Nanobody designs against a helix-turn-helix protein from Fibrobacteraceae

Target sequence: MKTLDSFGSYISEKRRERGLSLRRFAELIGKAPSYVCDIEKGKKNPVEKDFLEKIANVLNLLENEKNKLFDLSANARRDVAPTDLTEYIKATPLAAIALRSAKSSKITDEQWRKIIDIIQKVK

Starting nanobody (VHH), numbered sequentially along the chain: QVQLQESGGGLVQAGGSLRLSCAASRSLPSNALVNWYRQPPGMQRELVATILRNDITNYADSVKGRFTISRDRARNTVYLQMNSLKPEDTGVYYCNAREYSRDKPDPSDYWGQGTQVTVSS

All structures and outcomes here are computed predictions, not laboratory measurements.

1. Against the starting design, the first incumbent, R53K with S101H is predicted to leave a poorer binder. In CDR2, R53 hydrogen bonds to the backbone of target R16 and lies against G19, whereas lysine only grazes target E17 and G19. H101 in CDR3 keeps the backbone bond to target R24, but binder L33 loses contact with target N60. Losing arginine's branched hydrogen-bond donor is a plausible cause, though neither mutation is isolated.

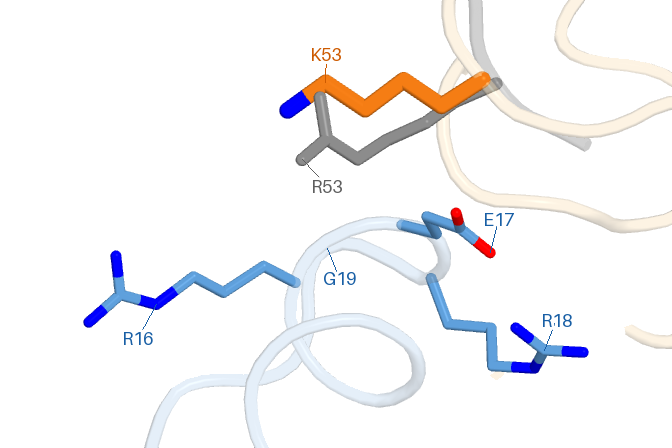
R53K near target R16, E17, R18 and G19, with the old side chain gray, the new one orange and target residues blue. Throughout, dashed lines are the polar contacts of just the one model drawn; a bond that most other predictions lack is treated as absent in the text.

2. For this binder, I56N, Y59F and R98I together are predicted to hinder binding severely, and no reliable complex emerges. CDR2 residues I56 and Y59 have only marginal contacts in the incumbent. R98 in CDR3 hydrogen bonds to the backbone of target N57 and V58 and rests against N60. An isoleucine side chain cannot form those bonds, making R98I the likeliest suspect.

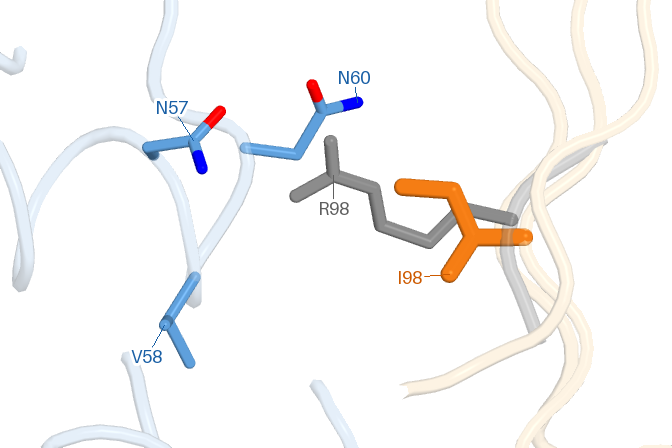
R98I overlaid on the incumbent's pose, with target N57, V58 and N60.

3. The computed outcome of P105G is positive for binding. Proline at this CDR3 position only brushes target E27 and L28, while glycine makes a backbone hydrogen bond to target R24. Binder R53 also gains contact with target E17, including a bond to its backbone. Removing the proline ring probably frees the loop to turn its main chain toward R24. This design becomes the incumbent.

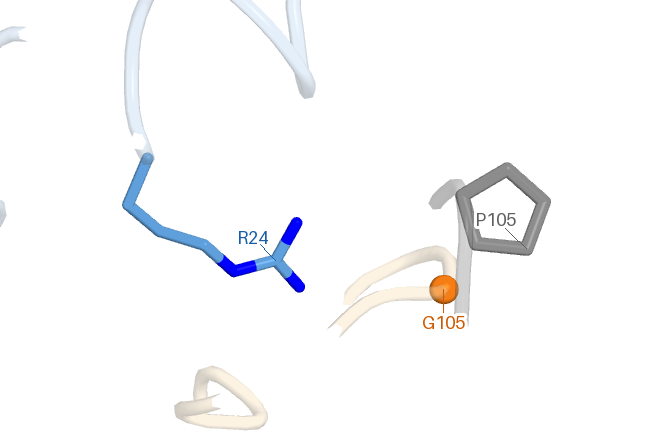
P105G beside target R24.

4. Against the incumbent, I56L with N58F is predicted to leave a much poorer binder. In the incumbent's CDR2, I56 sits against target E17, and N58 against target L62 and E65. The variant cannot be placed with confidence. An aromatic ring may fit badly beside the acidic E65, or leucine's different branching may disturb the loop.

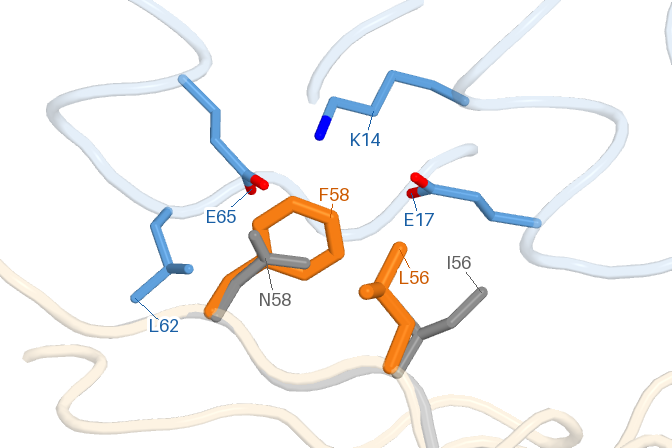
N58F and I56L overlaid on the incumbent's pose, with target K14, E17, L62 and E65.

5. The combination of N31S, T50Q and Y100K is expected to hinder binding greatly, leaving the binding mode unresolved. N31 in CDR1 and T50 in CDR2 scarcely reach the target. Y100 in CDR3, however, nestles against target R18, L20 and L28 and hydrogen bonds to the backbone of V58. Replacing its ring with a positive charge among leucines and an arginine is probably the main cost.

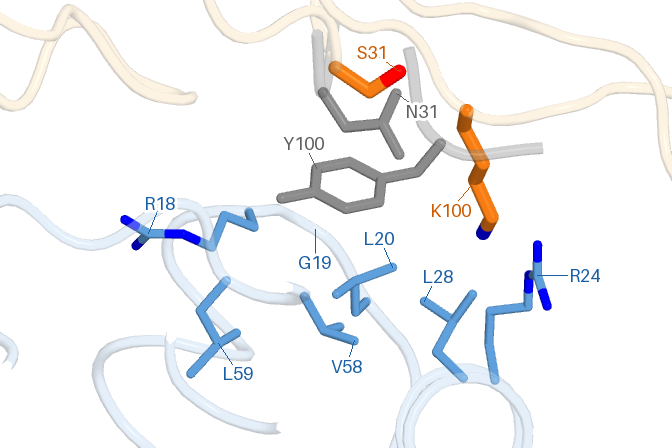
Y100K and N31S overlaid on the incumbent's pose, with target residues including R18, L20, L28 and V58.

6. For R53N, N58V and R98W, the computed outcome is strongly negative for binding, with no dependable placement on the target. The incumbent's R53 bonds to the backbone of target R16 and E17, and its R98 to that of target N57 and V58. Asparagine is shorter than arginine, and tryptophan bulkier and more rigid, so both anchors may fail. The share due to valine beside target L62 and E65 is unknown.

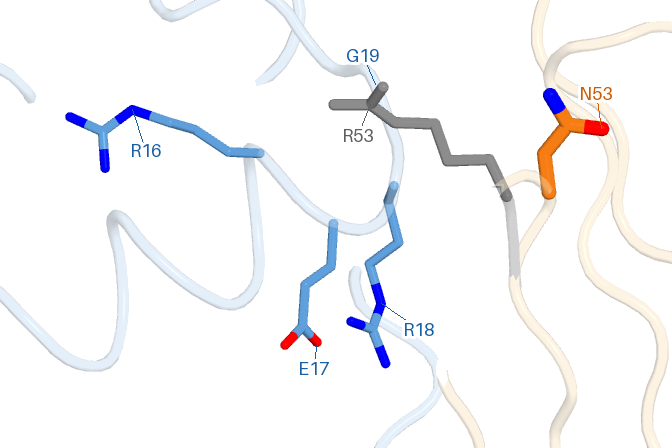
R53N overlaid on the incumbent's pose, with target R16, E17, R18 and G19.

7. D103Q is predicted to leave the binder essentially unchanged. D103 in CDR3 lies at the fringe of target R24 and E27. Q103 gains a backbone hydrogen bond to R24, while binder R53 loses its packing against target E17. These changes may offset each other, and the incumbent stays.

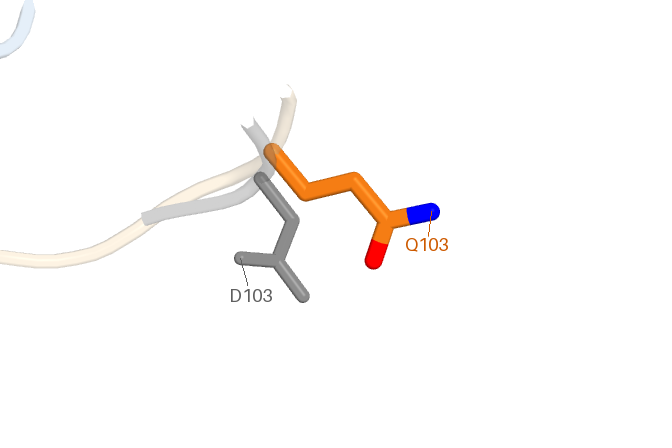
D103Q, with no target residue close enough to be drawn.

8. For this binder, N35Y is predicted to hinder binding severely. N35 in CDR1 hydrogen bonds to target N60, and with tyrosine there the model finds no trustworthy complex. In this background, the larger ring presumably cannot be accommodated well enough to repay the loss of a compact polar contact.

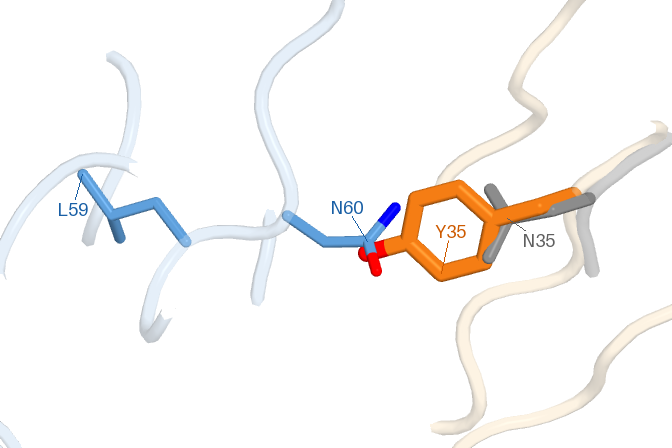
N35Y overlaid on the incumbent's pose, with target L59 and N60.

9. The computed outcome of S101G with K104S is positive for binding. The mutated CDR3 positions behave much as before: 101 keeps its backbone bond to target R24, and 104 still only skims target R24 and E27. The gain appears at binder Y100, whose backbone now also bonds to R24. Added flexibility, or removal of a positive charge near R24, may let the loop settle. Both mutations are carried forward.

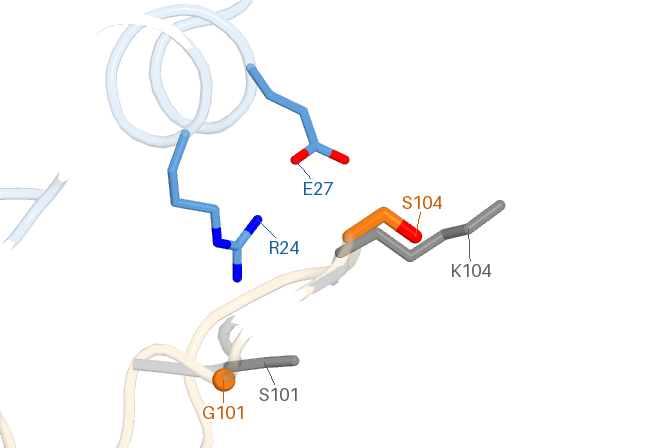
K104S and S101G beside target R24 and E27.

10. Against the incumbent, I56A with P107D is predicted to leave a much poorer binder. A56 loses isoleucine's faint contact with target E17. In CDR3, D107 trades proline's packing against target L28 for a salt bridge with target R24. Meanwhile, binder R98 loses its bond to the backbone of target V58, and the backbone of binder Y100 releases R24. The new charge pair may come at the expense of the loop's existing fit, although I56A could also contribute.

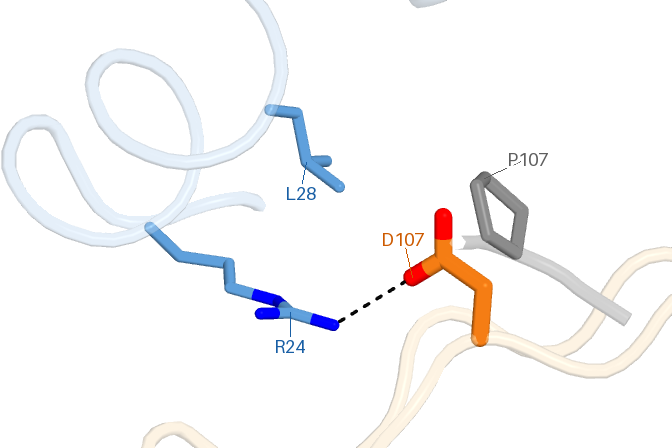
P107D beside target R24 and L28.

11. For this binder, N35Y, N58R and S104G together are predicted to help binding. R58 exchanges asparagine's contact with target L62 for salt bridges to target E13 and E17, despite the nearby positive charge of K14. Y35 rests against target N60 instead of hydrogen bonding to it, and the G104 backbone bonds to target E27. Elsewhere, binder T50 meets target L62, and the backbones of binder R53 and Y59 bond to target E17 and N64, respectively. Binder L33 and R53 lose their packing against target N60 and G19, respectively. Since N35Y alone fared badly in design 8, its effect seems to depend on context, perhaps on the new salt bridges. All three mutations enter the incumbent.

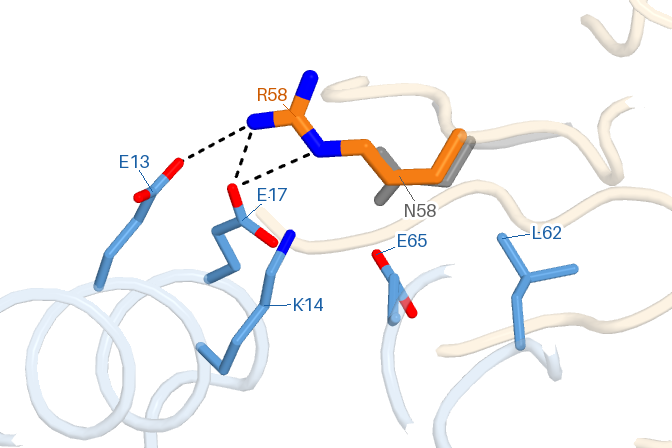
N58R with target E13, K14, E17, L62 and E65.

12. For R53K, R58N and N96R, the computed outcome is strongly negative for binding, and the complex becomes uncertain. R58N removes the charge that pairs with target E13 and E17, and recreates the Y35 and N58 combination of design 8. R53K alters the residue that grips the backbone of target R16, while N96R puts a long, charged side chain at a CDR3 position just within reach of target N60. Any of these could contribute.

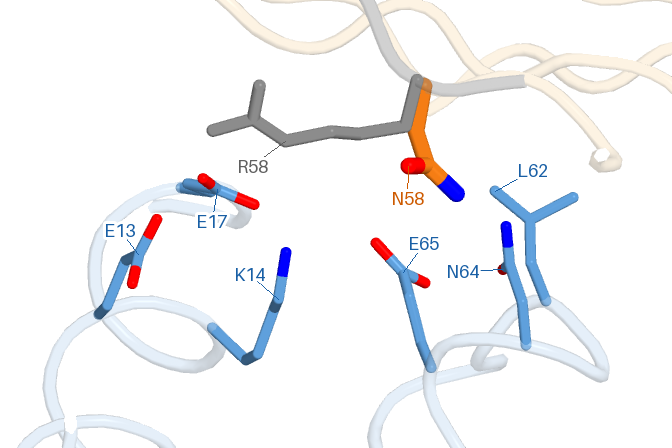
R58N overlaid on the incumbent's pose, with target residues including E13, K14, E17 and L62.

13. Against the incumbent, L52V is predicted to leave a much poorer binder. L52 in CDR2 lies against target E17 and R18, whereas valine makes no consistent contact. Binder T50 also loses target L62, and the backbone of binder R102 loses target R24. Leucine's extra reach, probably onto the aliphatic parts of these charged side chains, appears to help seat the wider interface.

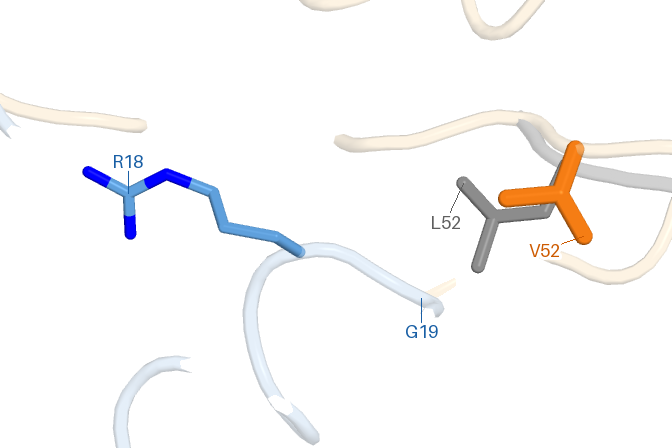
L52V near target R18 and G19, with the incumbent overlaid on the new pose.

14. The combination of I56V, R58Y and D103Y is expected to hinder binding greatly and yields no credible pose. Valine shortens a side chain that rests on target E17, and tyrosine at 58 cannot form salt bridges with target E13 and E17. D103Y removes an acid close to target E27, but any relief from repulsion appears to be outweighed.

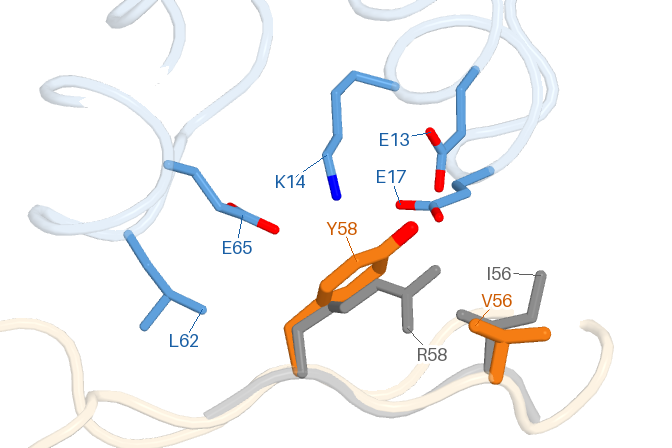
R58Y and I56V overlaid on the incumbent's pose, with target E13, K14, E17, L62 and E65.

15. The computed outcome of R58H is strongly negative for binding. Histidine, shorter and mostly uncharged, loses the salt bridges to target E13 and E17 and only grazes target R16 and E17. The binder shifts: Y35 moves from target N60 to R18, L33 loses target R18, and framework Y37 replaces L47 against target L62. This single mutation suggests that R58 holds the incumbent in register.

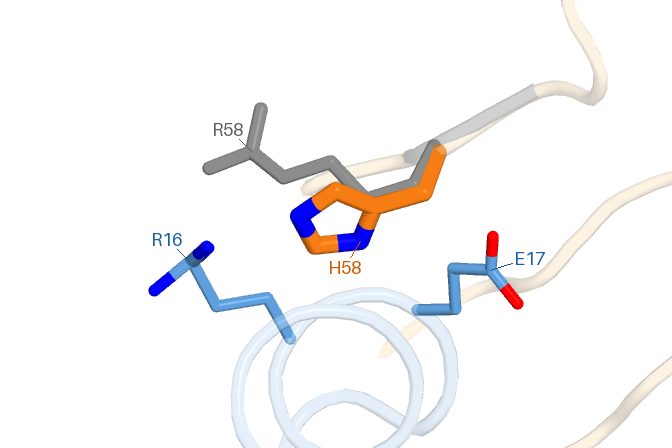
R58H near target R16 and E17, with the incumbent overlaid on the new pose.

16. P107H is predicted to leave the binder about as good as the incumbent. Histidine keeps only a trace of proline's contact with target L28, and binder G104 loses its backbone bond to target E27. Neither contact seems essential, and the incumbent is retained.

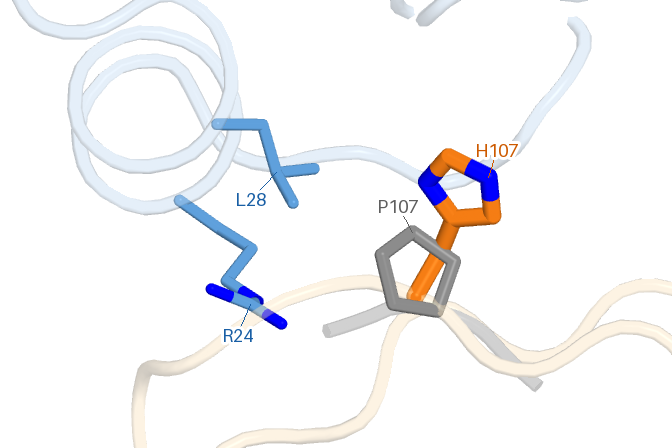
P107H beside target R24 and L28.

17. For this binder, P107I is predicted to be roughly binding-neutral. Isoleucine covers target L28 as proline does, preserving a nonpolar contact. Together with design 16, this suggests that the proline ring itself is dispensable. The mutation is not carried forward.

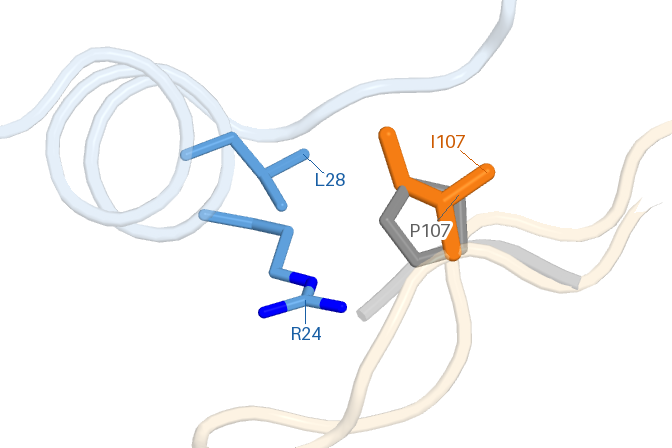
P107I beside target R24 and L28.

18. For R102L, D103E and G105F, the computed outcome is strongly negative for binding. In the incumbent, the backbones of R102 and G105 bond to target R24, and D103 sits near target E27. None of the replacements maintains contact with the target. Phenylalanine may block a conformation open to glycine, and glutamate keeps the unfavorable charge, but their effects cannot be separated from that of R102L.

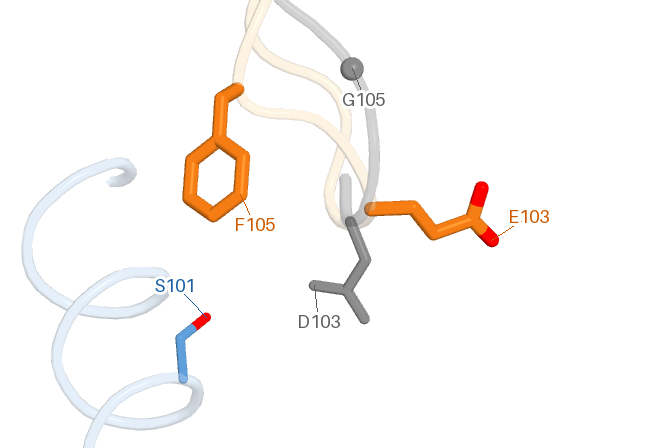
G105F and D103E with target S101, the incumbent overlaid on the new pose.

The best design overall is design 11, which differs from the start by N35Y, N58R, S101G, K104G and P105G. It is predicted to bind far better than the starting nanobody, and its interface is modelled with confidence.

Final sequence: QVQLQESGGGLVQAGGSLRLSCAASRSLPSNALVYWYRQPPGMQRELVATILRNDITRYADSVKGRFTISRDRARNTVYLQMNSLKPEDTGVYYCNAREYGRDGGDPSDYWGQGTQVTVSS

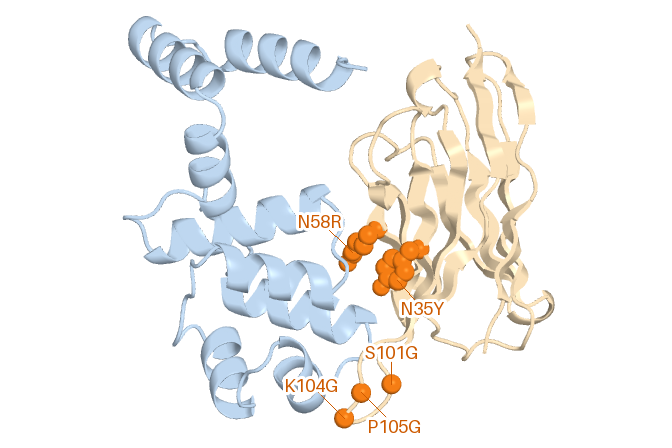
The final complex, with the target pale blue, the binder pale orange and side chains that differ from the start as orange spheres.

Against this target, the predictions favor a CDR2 that complements the helix carrying E13 to R18. Arginine at binder position 58 pairs with target E13 and E17, and leucine at 52 covers target E17 and R18. Single mutations support both choices, so histidine at 58 and valine at 52 are best avoided. Binder R53, which bonds to the backbone of target R16, and I56 also seem worth keeping, though they change only in combinations.

Around target V58 to N64, the predictions favor a mix of hydrogen bonding and packing. Binder R98 and Y100 bond to the target backbone, with the Y100 ring against target L20 and L28; evidence for both comes from combined mutations. Binder Y37 and D61 bond to target N60 and N64, respectively, while L47 and T50 cover target L62. Tyrosine at 35 is favored only in the context that includes R58 and G104.

Near target R24 and E27, the predictions favor a flexible CDR3 that binds through its backbone, with glycine at 101, 104 and 105. Position 103 accepts glutamine, and 107 accepts proline, isoleucine or histidine. Designs with phenylalanine at 105 or aspartate at 107 fare badly, albeit alongside other mutations, so the predictions counsel against crowding this loop or pursuing a salt bridge to R24 at the cost of its backbone hydrogen bonds.